# Mutations in a minibinder designed against a Nitrospira PilZ domain-containing protein

The starting design was a 73-residue minibinder, modelled with four strands and an N-terminal loop set against a PilZ domain-containing protein from Nitrospira. All structures and binding effects described here were computed, and none was measured.

Target sequence: MNRYPVEDHTGYHMIHALQARSTDRFPVTYPVVFGGAPFVGEGILTDLSASGCAIACDRTVLSGSYVRLHVLMPDQAPSLAIELGKIRWVKGCMFGVEFIRLPIRAHQQLDQVIWTRFLRSLDRPAFT

Starting binder sequence: RVLRDYDGFSVFRREERRTRNTRTQTLEFSQPDPDDPRRRRYFRVTVTFRRDGDRWRLRDVDFEEIDRRRARQ

Backbone model:
């Protein structure tokens, strides 16, 4: 008896909004520094989601590698720290990172940034 | 090929300076020297944002290696 529809008369709207926030990717332009053994590099974050980002960078990186990121955002704390990420793809001068581990503070910062971007996307009827 | 130890990458200074419609952020960090794990390489990134309406716009990025004696100016 666990196949029946979930009741949705309480908090359904908020649950859907939160899930939509968690899957959306938002275009951004934030400087980022990244590092792993043995390299340090810098680039520009071009999109951001609750679970990952894309980075434009001149430096050659390897898919499957692990990195630590610090994202510099003007409207939040000086940096968003991704303690561990995995490079999932490389395409030209771009690479994608999946976030594996964030400190509690960074997780809160990320959630706040994503939520703010999501709310802004609802409030701007013709533009992003 | 799998990178193991990311805990050597340390941010040790964060600053922000504001002037009118400009924000400048500086992040100083270090990482073990790949050729000598007993030594560290130190770096500074400085970015400048300028206000453009309701948003901030990236204007400048300066990324440099710095020596161990961070200036105590």
């Amino acid at each position: 008896m666990n196949r029946y529809p979930v009741e949705d008369h309480t908090g359904y709207h908020m649950i859907h909004a939160l899930q939509a926030r968690s899957t959306d990717r938002f275009p951004v332009t934030y400087p980022v520094v990244f590092g792993g053994a043995p390299f340090v590099g810098e680039g520009i974050l071009t999109d951001l989601s609750a679970s990952g980002c894309a980075i434009a960078c001149d430096r050659t990186v390897l898919s499957g590698s692990y990195v630590r990121l610090h994202v510099l955002m003007p409207d939040q704390a000086p940096s968003l720290a991704i303690e561990l990420g995995k490079i999932r793809w490389v395409k030209g001068c771009m690479f994608g990172v999946e976030f594996i581990r964030l400190p509690i503070r960074a997780h809160q910062q990320l959630d706040q940034v994503i939520w703010t971007r999501f709310l802004r996307s609802l409030d701007r009827p013709a533009f992003t | 090929r799998v990178l193991r130890d990311y805990d050597g990458f340390s941010v040790f200074r964060r600053e922000e300076r504001r002037t009118r419609n400009t924000r400048t952020q500086t992040l100083e960090f270090s990482q073990p020297d790949p050729d000598d794990p007993r030594r560290r390489r130190y770096f500074r990134v400085t970015v400048t944002f300028r206000r453009d309406g309701d948003r901030w716009r990236l204007r400048d990025v300066d990324f440099e290696e710095i020596d161990r004696r961070r200036a105590r100016q």

The binder's second, third and fourth strands covered a largely nonpolar surface formed by the target's Pro31, Val33, Val40, Leu72 and Pro74. Binder residues Val2, Tyr6 and Phe9 in the N-terminal loop, together with Val11 in the first strand, lay along the target strand carrying Tyr66, Arg68 and His70.

## Round 1: Phe9Trp

Computationally, the binder carrying Phe9Trp bound less favorably than the starting design. The original loop residue had rested against the target's Phe34, Arg68 and His70, with a backbone hydrogen bond to Arg68. The variant could not be placed reliably, so its contacts were unknown, but the larger indole ring may not have fitted. Phe9 was retained.

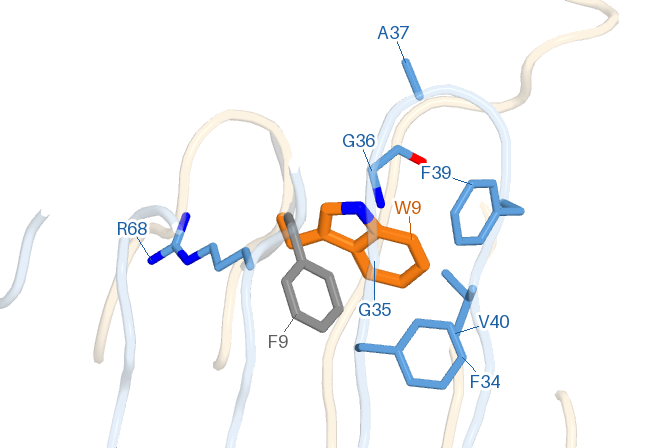
Phe9Trp is overlaid on the earlier pose near target Phe34, Val40 and Arg68, with the old side chain gray, the new one orange and target residues blue. These views use one predicted model apiece and draw its polar contacts as dashes; the description keeps to bonds found in a majority of the models.

## Round 2: Gln31Gly and Phe49Ile

Together, Gln31Gly and Phe49Ile weakened the predicted interaction and were discarded. In the binder's second strand, Gln31 had touched target Val40 and hydrogen-bonded to its backbone, while Phe49 in the third strand had met target Pro31 and Pro74. No dependable binding arrangement emerged, and the effects of losing the amide and the aromatic ring could not be separated.

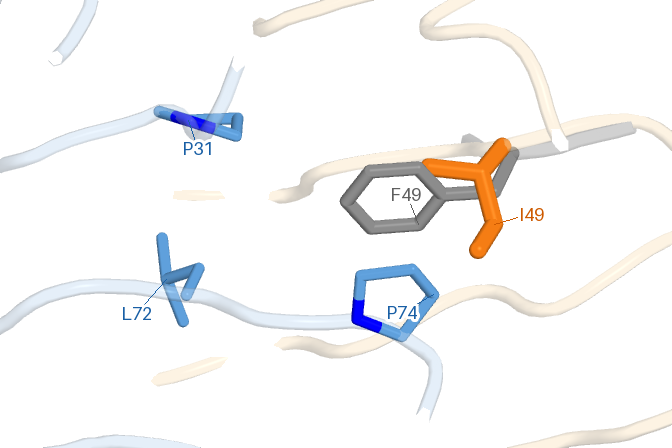
Phe49Ile is overlaid on the earlier pose beside target Pro31, Leu72 and Pro74.

## Round 3: Phe49Trp

Phe49Trp gave a far tighter predicted binder than the starting design and became the best design so far. Tryptophan kept the contacts with target Pro31 and Pro74 and also reached Met73. Aromatic faces stack well against proline, and the broader ring probably covered this patch more fully. Contacts elsewhere rearranged too: binder Gln25 gained target Leu72, for example, as binder Val45 lost it.

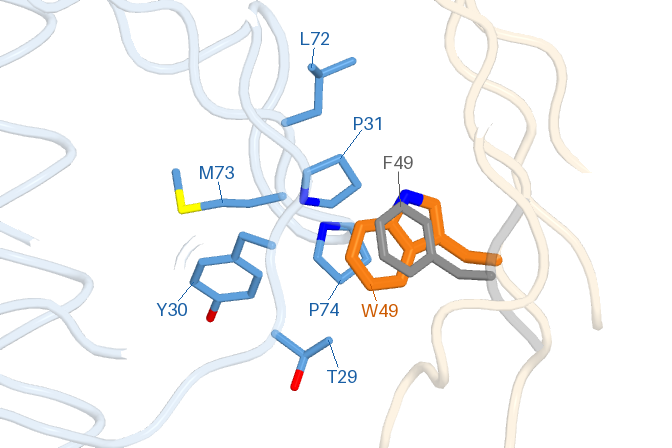
Phe49Trp is shown with target Pro31, Met73 and Pro74.

## Round 4: Phe43Trp

Compared with the best design so far, the binder carrying Phe43Trp showed a large loss of predicted affinity. Phe43, in the third strand, had lain against target Val40, which the binder's Phe29 and Gln31 also touched. The variant's position on the target was uncertain. The shared site may have lacked room for an indole, and phenylalanine was kept.

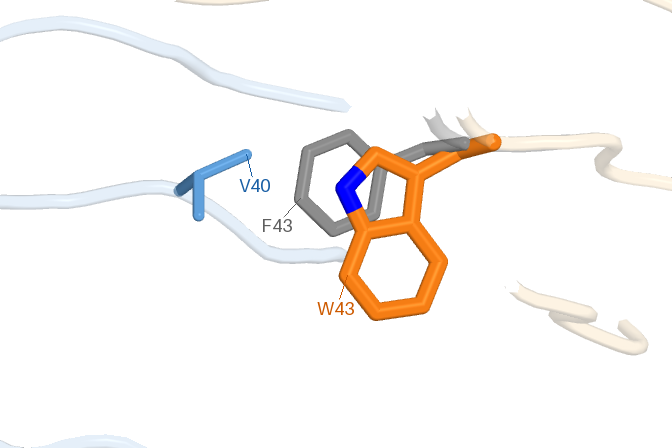
Phe43Trp is overlaid on the earlier pose next to target Val40.

## Round 5: Tyr6Phe and Phe9Arg

The binder carrying Tyr6Phe and Phe9Arg was computed to bind less favorably than the best design so far, and neither mutation was kept. Loop position 6 moved from target Gly36 and Tyr66 to Phe34, Gly35 and Arg68. Whereas Phe9 had nestled among target Phe34, Gly35, Arg68 and His70, Arg9 only grazed Arg68, and the binder's Val2 and Leu3 also lost contact. Placing a positive charge beside an arginine was a plausible cost, although the pairing left this unproven.

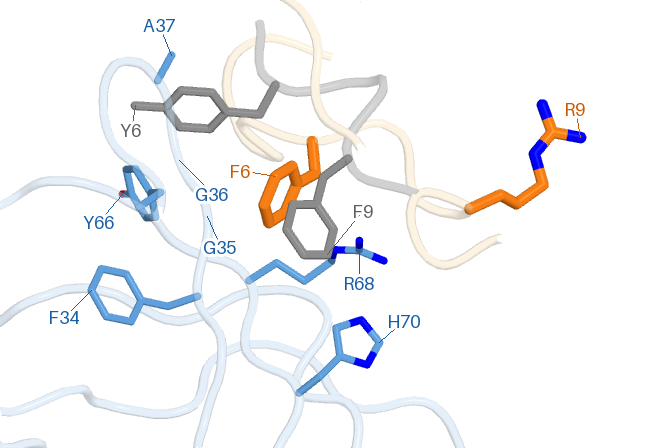
Tyr6Phe and Phe9Arg are shown with target Phe34, Tyr66, Arg68 and His70.

## Round 6: Leu58Gln

Leu58Gln sharply weakened the predicted interaction and was set aside. Both side chains touched target Pro31 from the fourth strand, and the variant even added contacts elsewhere, so the contacts alone did not explain the result. A polar amide may have been costly to shield from water against a proline ring that offered no hydrogen bond in return.

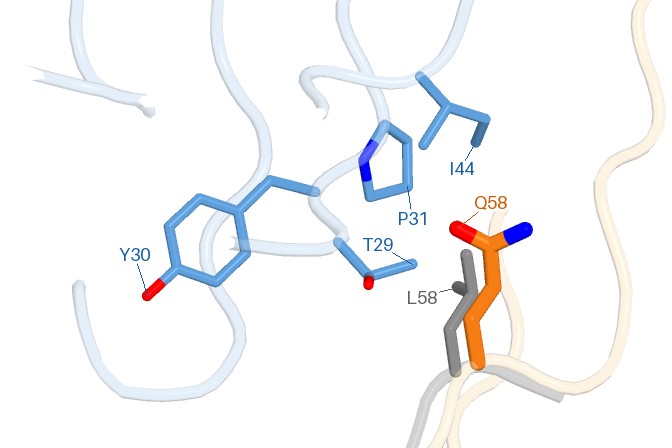
Leu58Gln is shown with target Thr29, Pro31 and Ile44.

## Round 7: Val61Ala and Phe63Leu

Val61Ala with Phe63Leu, both in the fourth strand, produced a looser predicted binder than the best design so far. Ala61 still touched target Pro31. Leu63 kept target Glu42 and formed a backbone hydrogen bond to it, but lost the contact Phe63 had made with Gly41. Either smaller side chain could have thinned the nonpolar coverage, and the pair was dropped.

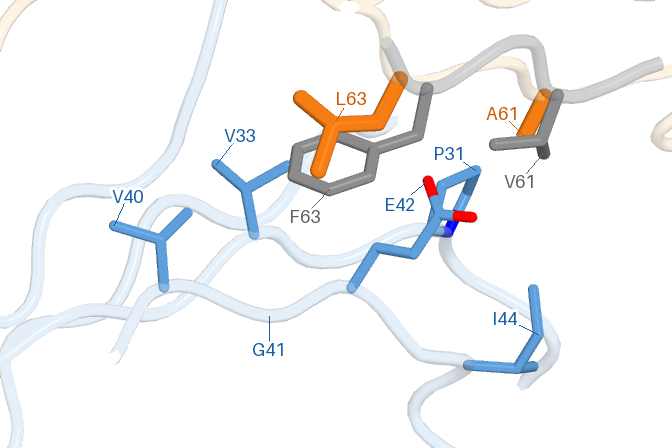
Val61Ala and Phe63Leu are shown with target Pro31, Gly41 and Glu42.

## Round 8: Pro34Asp

Relative to the best design so far, Pro34Asp brought a large loss of predicted affinity. The binder's loop proline had leaned against target Pro38, whereas aspartate found no lasting partner. The binder settled differently, and its Phe29 and Gln31 lost their packing against target Val40. Proline, which was retained, may have both supplied nonpolar contact and stiffened the loop following the second strand.

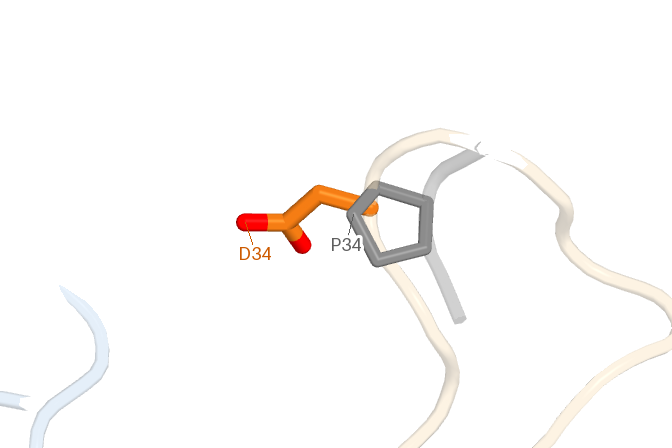
Pro34Asp is shown with the old binder overlaid on the new pose and no target residue near enough to draw.

## Round 9: Val2Ile and Gln31Thr

Computationally, the binder carrying Val2Ile and Gln31Thr compared unfavorably with the best design so far and was not kept. Ile2 did not maintain valine's contact with target Tyr66. The binder's Gln31 had touched target Gly35 and Val40 and hydrogen-bonded to the backbone of Gly36 and Phe39, but the shorter threonine merely brushed Val40. Either loss could have contributed.

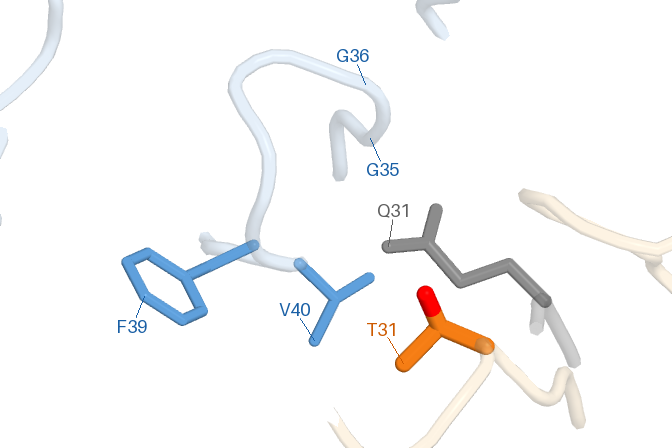
Gln31Thr is shown with target Gly35, Gly36, Phe39 and Val40.

## Round 10: Phe29Met

Phe29Met greatly weakened the modelled interaction and was discarded. From the second strand, Phe29 had bridged target Val33 and Val40. The variant yielded no trustworthy placement, but the result suggested that a flexible nonpolar chain could not replace a flat, rigid ring across these valines.

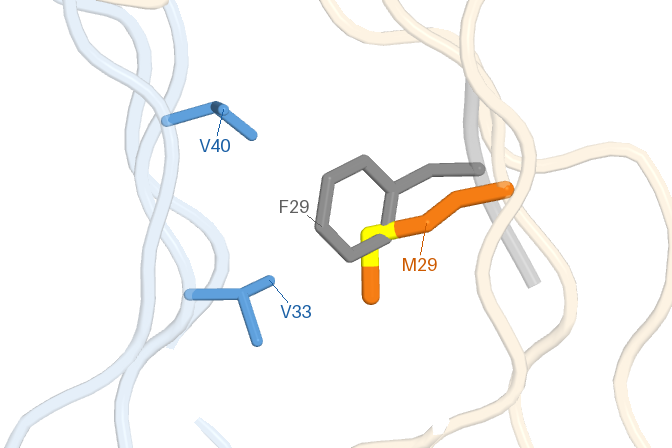
Phe29Met is overlaid on the earlier pose beside target Val33 and Val40.

## Round 11: Phe9Trp

Phe9Trp, now combined with Trp49, gave a far looser predicted binder than the best design so far. Phe9 had been lodged among target Phe34, Gly35, Arg68 and His70, and the tryptophan variant again could not be positioned with confidence. The same direction of change in both backgrounds supported a size or shape limit here, and Phe9 stayed.

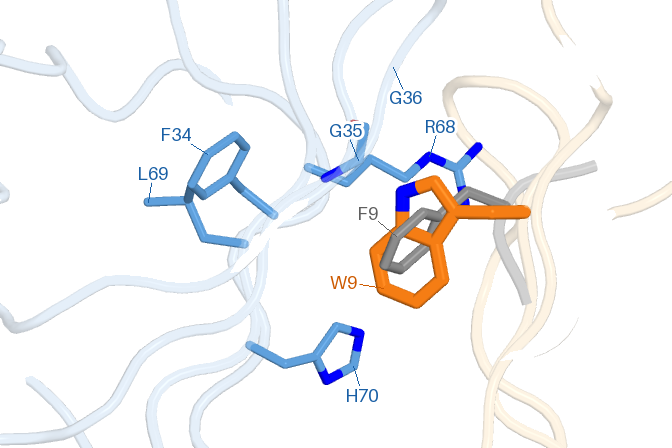
Phe9Trp is overlaid on the earlier pose with target Phe34, Gly35, Arg68 and His70.

## Round 12: Tyr6Pro and Arg14Glu

The binder carrying Tyr6Pro and Arg14Glu showed a gain in predicted affinity and became the best design so far. Pro6 met target Arg68 and Leu84, where tyrosine had met Gly36 and Tyr66. In the first strand, Arg14 had only skimmed target His70, Pro78 and Ser79, whereas Glu14 settled against Pro78 and Ser79 and hydrogen-bonded to the serine's backbone and side chain. A carboxylate suits such donors, and proline may have steadied the binder's loop, but this round did not apportion the gain.

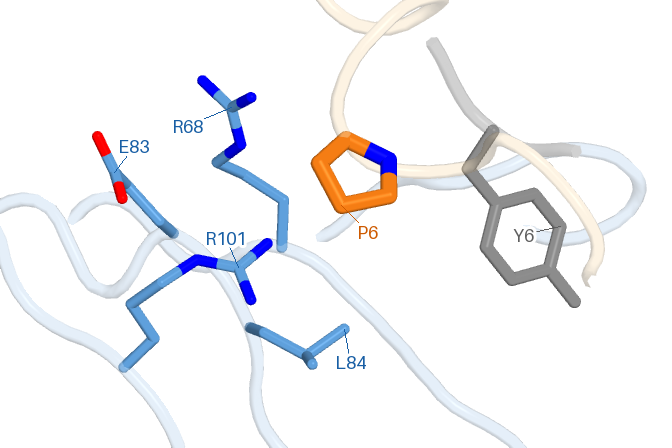
Tyr6Pro is shown near target Arg68 and Leu84, with the old binder overlaid on the new pose.

## Round 13: Glu14Ser and Leu58Phe

With Glu14Ser and Leu58Phe, computed binding was far less favorable than in the best design so far, and both were dropped. Ser14 lost the hydrogen bonds to target Ser79 and scarcely reached Pro78. Phe58 added target Thr29 and Ile44 to leucine's contact with Pro31, but the binder's Val61 lost Pro31 and its Phe63 lost Val33. The ring may have displaced its neighbors, although the shortened residue 14 could also have been responsible.

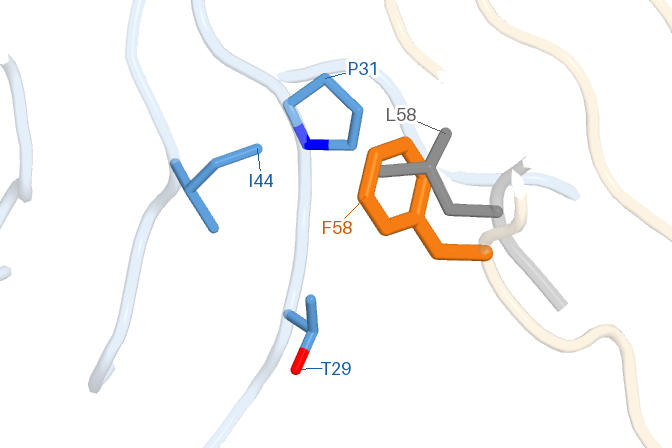
Leu58Phe is shown with target Thr29, Pro31 and Ile44.

## Round 14: Val11Ile

Val11Ile left the predicted interaction essentially unchanged and was not adopted. Both side chains touched target His70 from the first strand, while binder Arg23 lost its packing against target Pro74. The extra carbon appeared to be tolerated without finding a new partner.

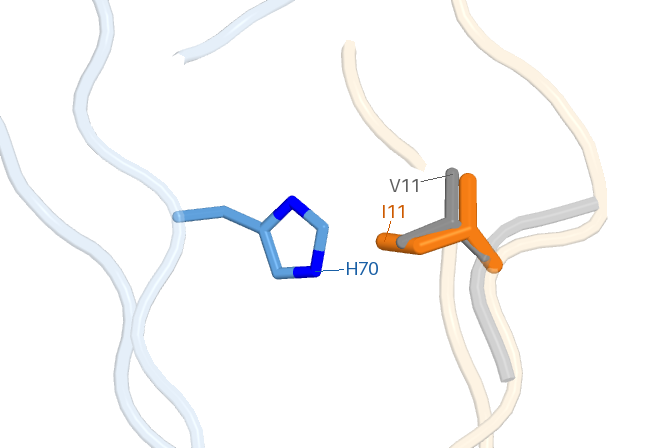
Val11Ile is shown beside target His70.

## Round 15: Glu14Tyr and Gln31Val

Glu14Tyr with Gln31Val gave a predicted binder about as tight as the best design so far, which remained in place. Tyr14 gave up target Ser79 and lay against Ala77 and Pro78. The binder's Val31 kept target Val40 but lost the hydrogen bonds to the backbone of Gly36 and Phe39. Nonpolar contact may have compensated for the missing polar bonds, or one mutation may have offset the other.

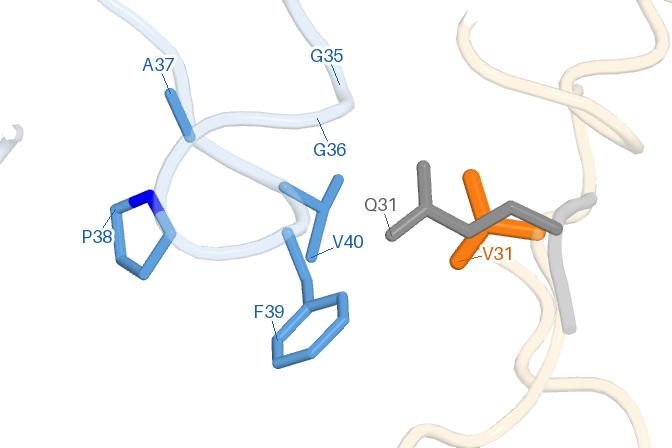
Gln31Val is shown with target Gly36, Phe39 and Val40.

## Round 16: Glu14Ala

Compared with the best design so far, the binder carrying Glu14Ala showed a large loss of predicted affinity. Alanine could not hydrogen-bond to target Ser79 and hardly met Pro78. Elsewhere, some contacts formed while others lapsed, including binder Leu27 with target His70. Together with the serine and tyrosine variants, this suggested that position 14 needed substantial contact with the target loop, whether polar or aromatic. Glu14 was kept.

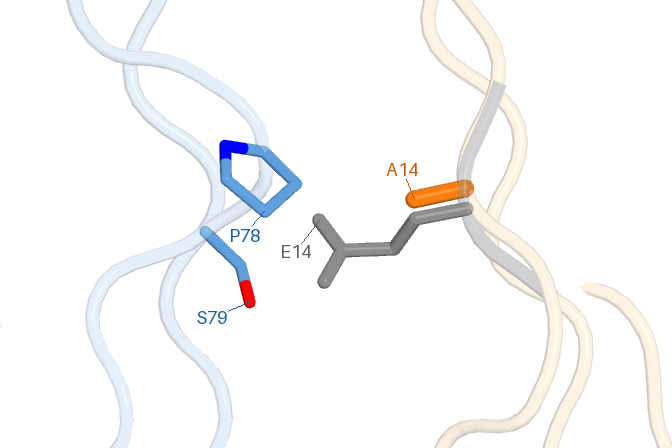
Glu14Ala is shown with target Pro78 and Ser79.

## Round 17: Phe9Asp

Computationally, the binder carrying Phe9Asp bound far less favorably than the best design so far and was discarded. Aspartate touched target Arg68 and made a backbone hydrogen bond to it, but lost phenylalanine's contacts with Gly35 and His70. The binder changed position, and its Gln31 lost the hydrogen bonds to target Gly36 and Phe39. A charge complementary to arginine apparently could not replace the ring's fit.

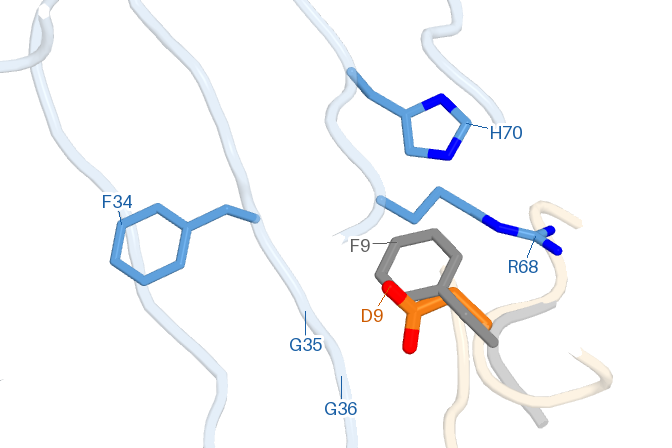
Phe9Asp is shown with target Gly35, Arg68 and His70.

## Round 18: Trp49Ile

Trp49Ile greatly weakened the predicted interaction, so tryptophan stayed. The indole had spanned target Pro31, Met73 and Pro74, and the isoleucine variant had no reliable placement, as in round 2. Hydrophobicity alone seemed insufficient here, probably because a compact, branched side chain could not cover both prolines.

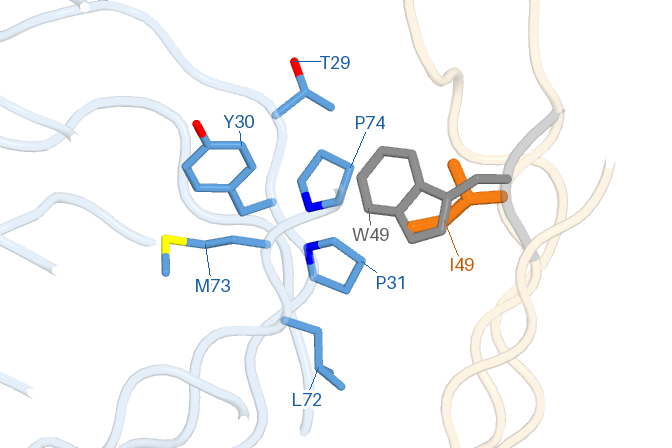
Trp49Ile is overlaid on the earlier pose with target Pro31, Met73 and Pro74.

## Round 19: Arg4Gly

Arg4Gly gave a tighter predicted binder than the best design so far and was carried forward. Arg4 had made no persistent target contact, and glycine only lightly touched the target's Gly36 to Phe39 stretch, Ser65 and Tyr66. Its neighbors gained more: binder Leu3 reached target Ser65, Asp5 formed a backbone-to-backbone hydrogen bond with target Ala37, and Pro6 met target Gly36. Removing the bulky side chain and freeing the backbone probably let the loop lie closer.

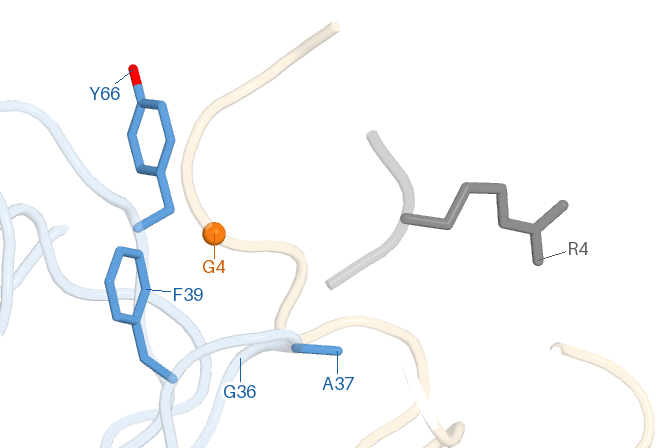
Arg4Gly is shown near target Gly36, Ala37, Phe39 and Tyr66, with the old binder overlaid on the new pose.

## The resulting design and what the target favors

The best design overall carried Arg4Gly, Tyr6Pro, Arg14Glu and Phe49Trp. It was predicted to bind far better than the starting design, and its interface was modelled with confidence.

Final binder sequence: RVLGDPDGFSVFREEERRTRNTRTQTLEFSQPDPDDPRRRRYFRVTVTWRRDGDRWRLRDVDFEEIDRRRARQ

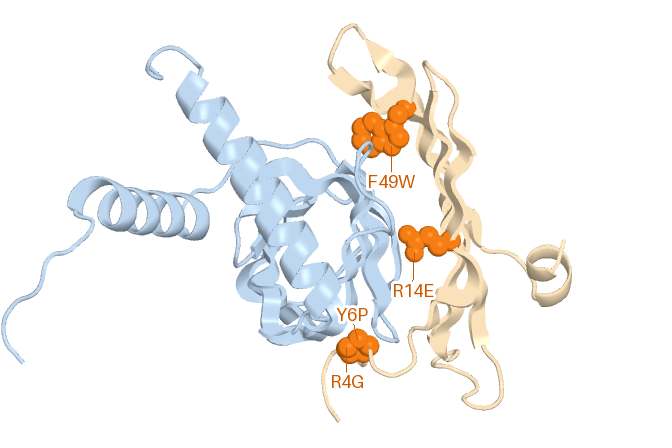
The final complex is shown with the target pale blue, the binder pale orange and the side chains that differ from the start as orange spheres.

The predictions favored nonpolar side chains matched in size to each site. These were tryptophan at binder position 49 across target Pro31, Met73 and Pro74, leucine at 58 against Pro31, and phenylalanines at 29 and 43 around Val40. Phenylalanine was also preferred at binder position 9, among target Gly35, Arg68 and His70, as was proline at 34 beside target Pro38.

At the edges, the predictions favored a binder residue 14 that engaged the target's Pro78 loop, with glutamate bonding to Ser79 and tyrosine a possible alternative. They also favored glycine at binder position 4, in a loop that retained Pro6. The binder's Gln31 bonded to the target backbone, although its own contribution was never isolated, and position 11 accepted valine or isoleucine.

The predictions argued against tryptophan at binder positions 9 and 43, charge at 9 and 34, a polar amide at 58, a very short side chain at 14, and aliphatic replacements for the rings at 29 and 49.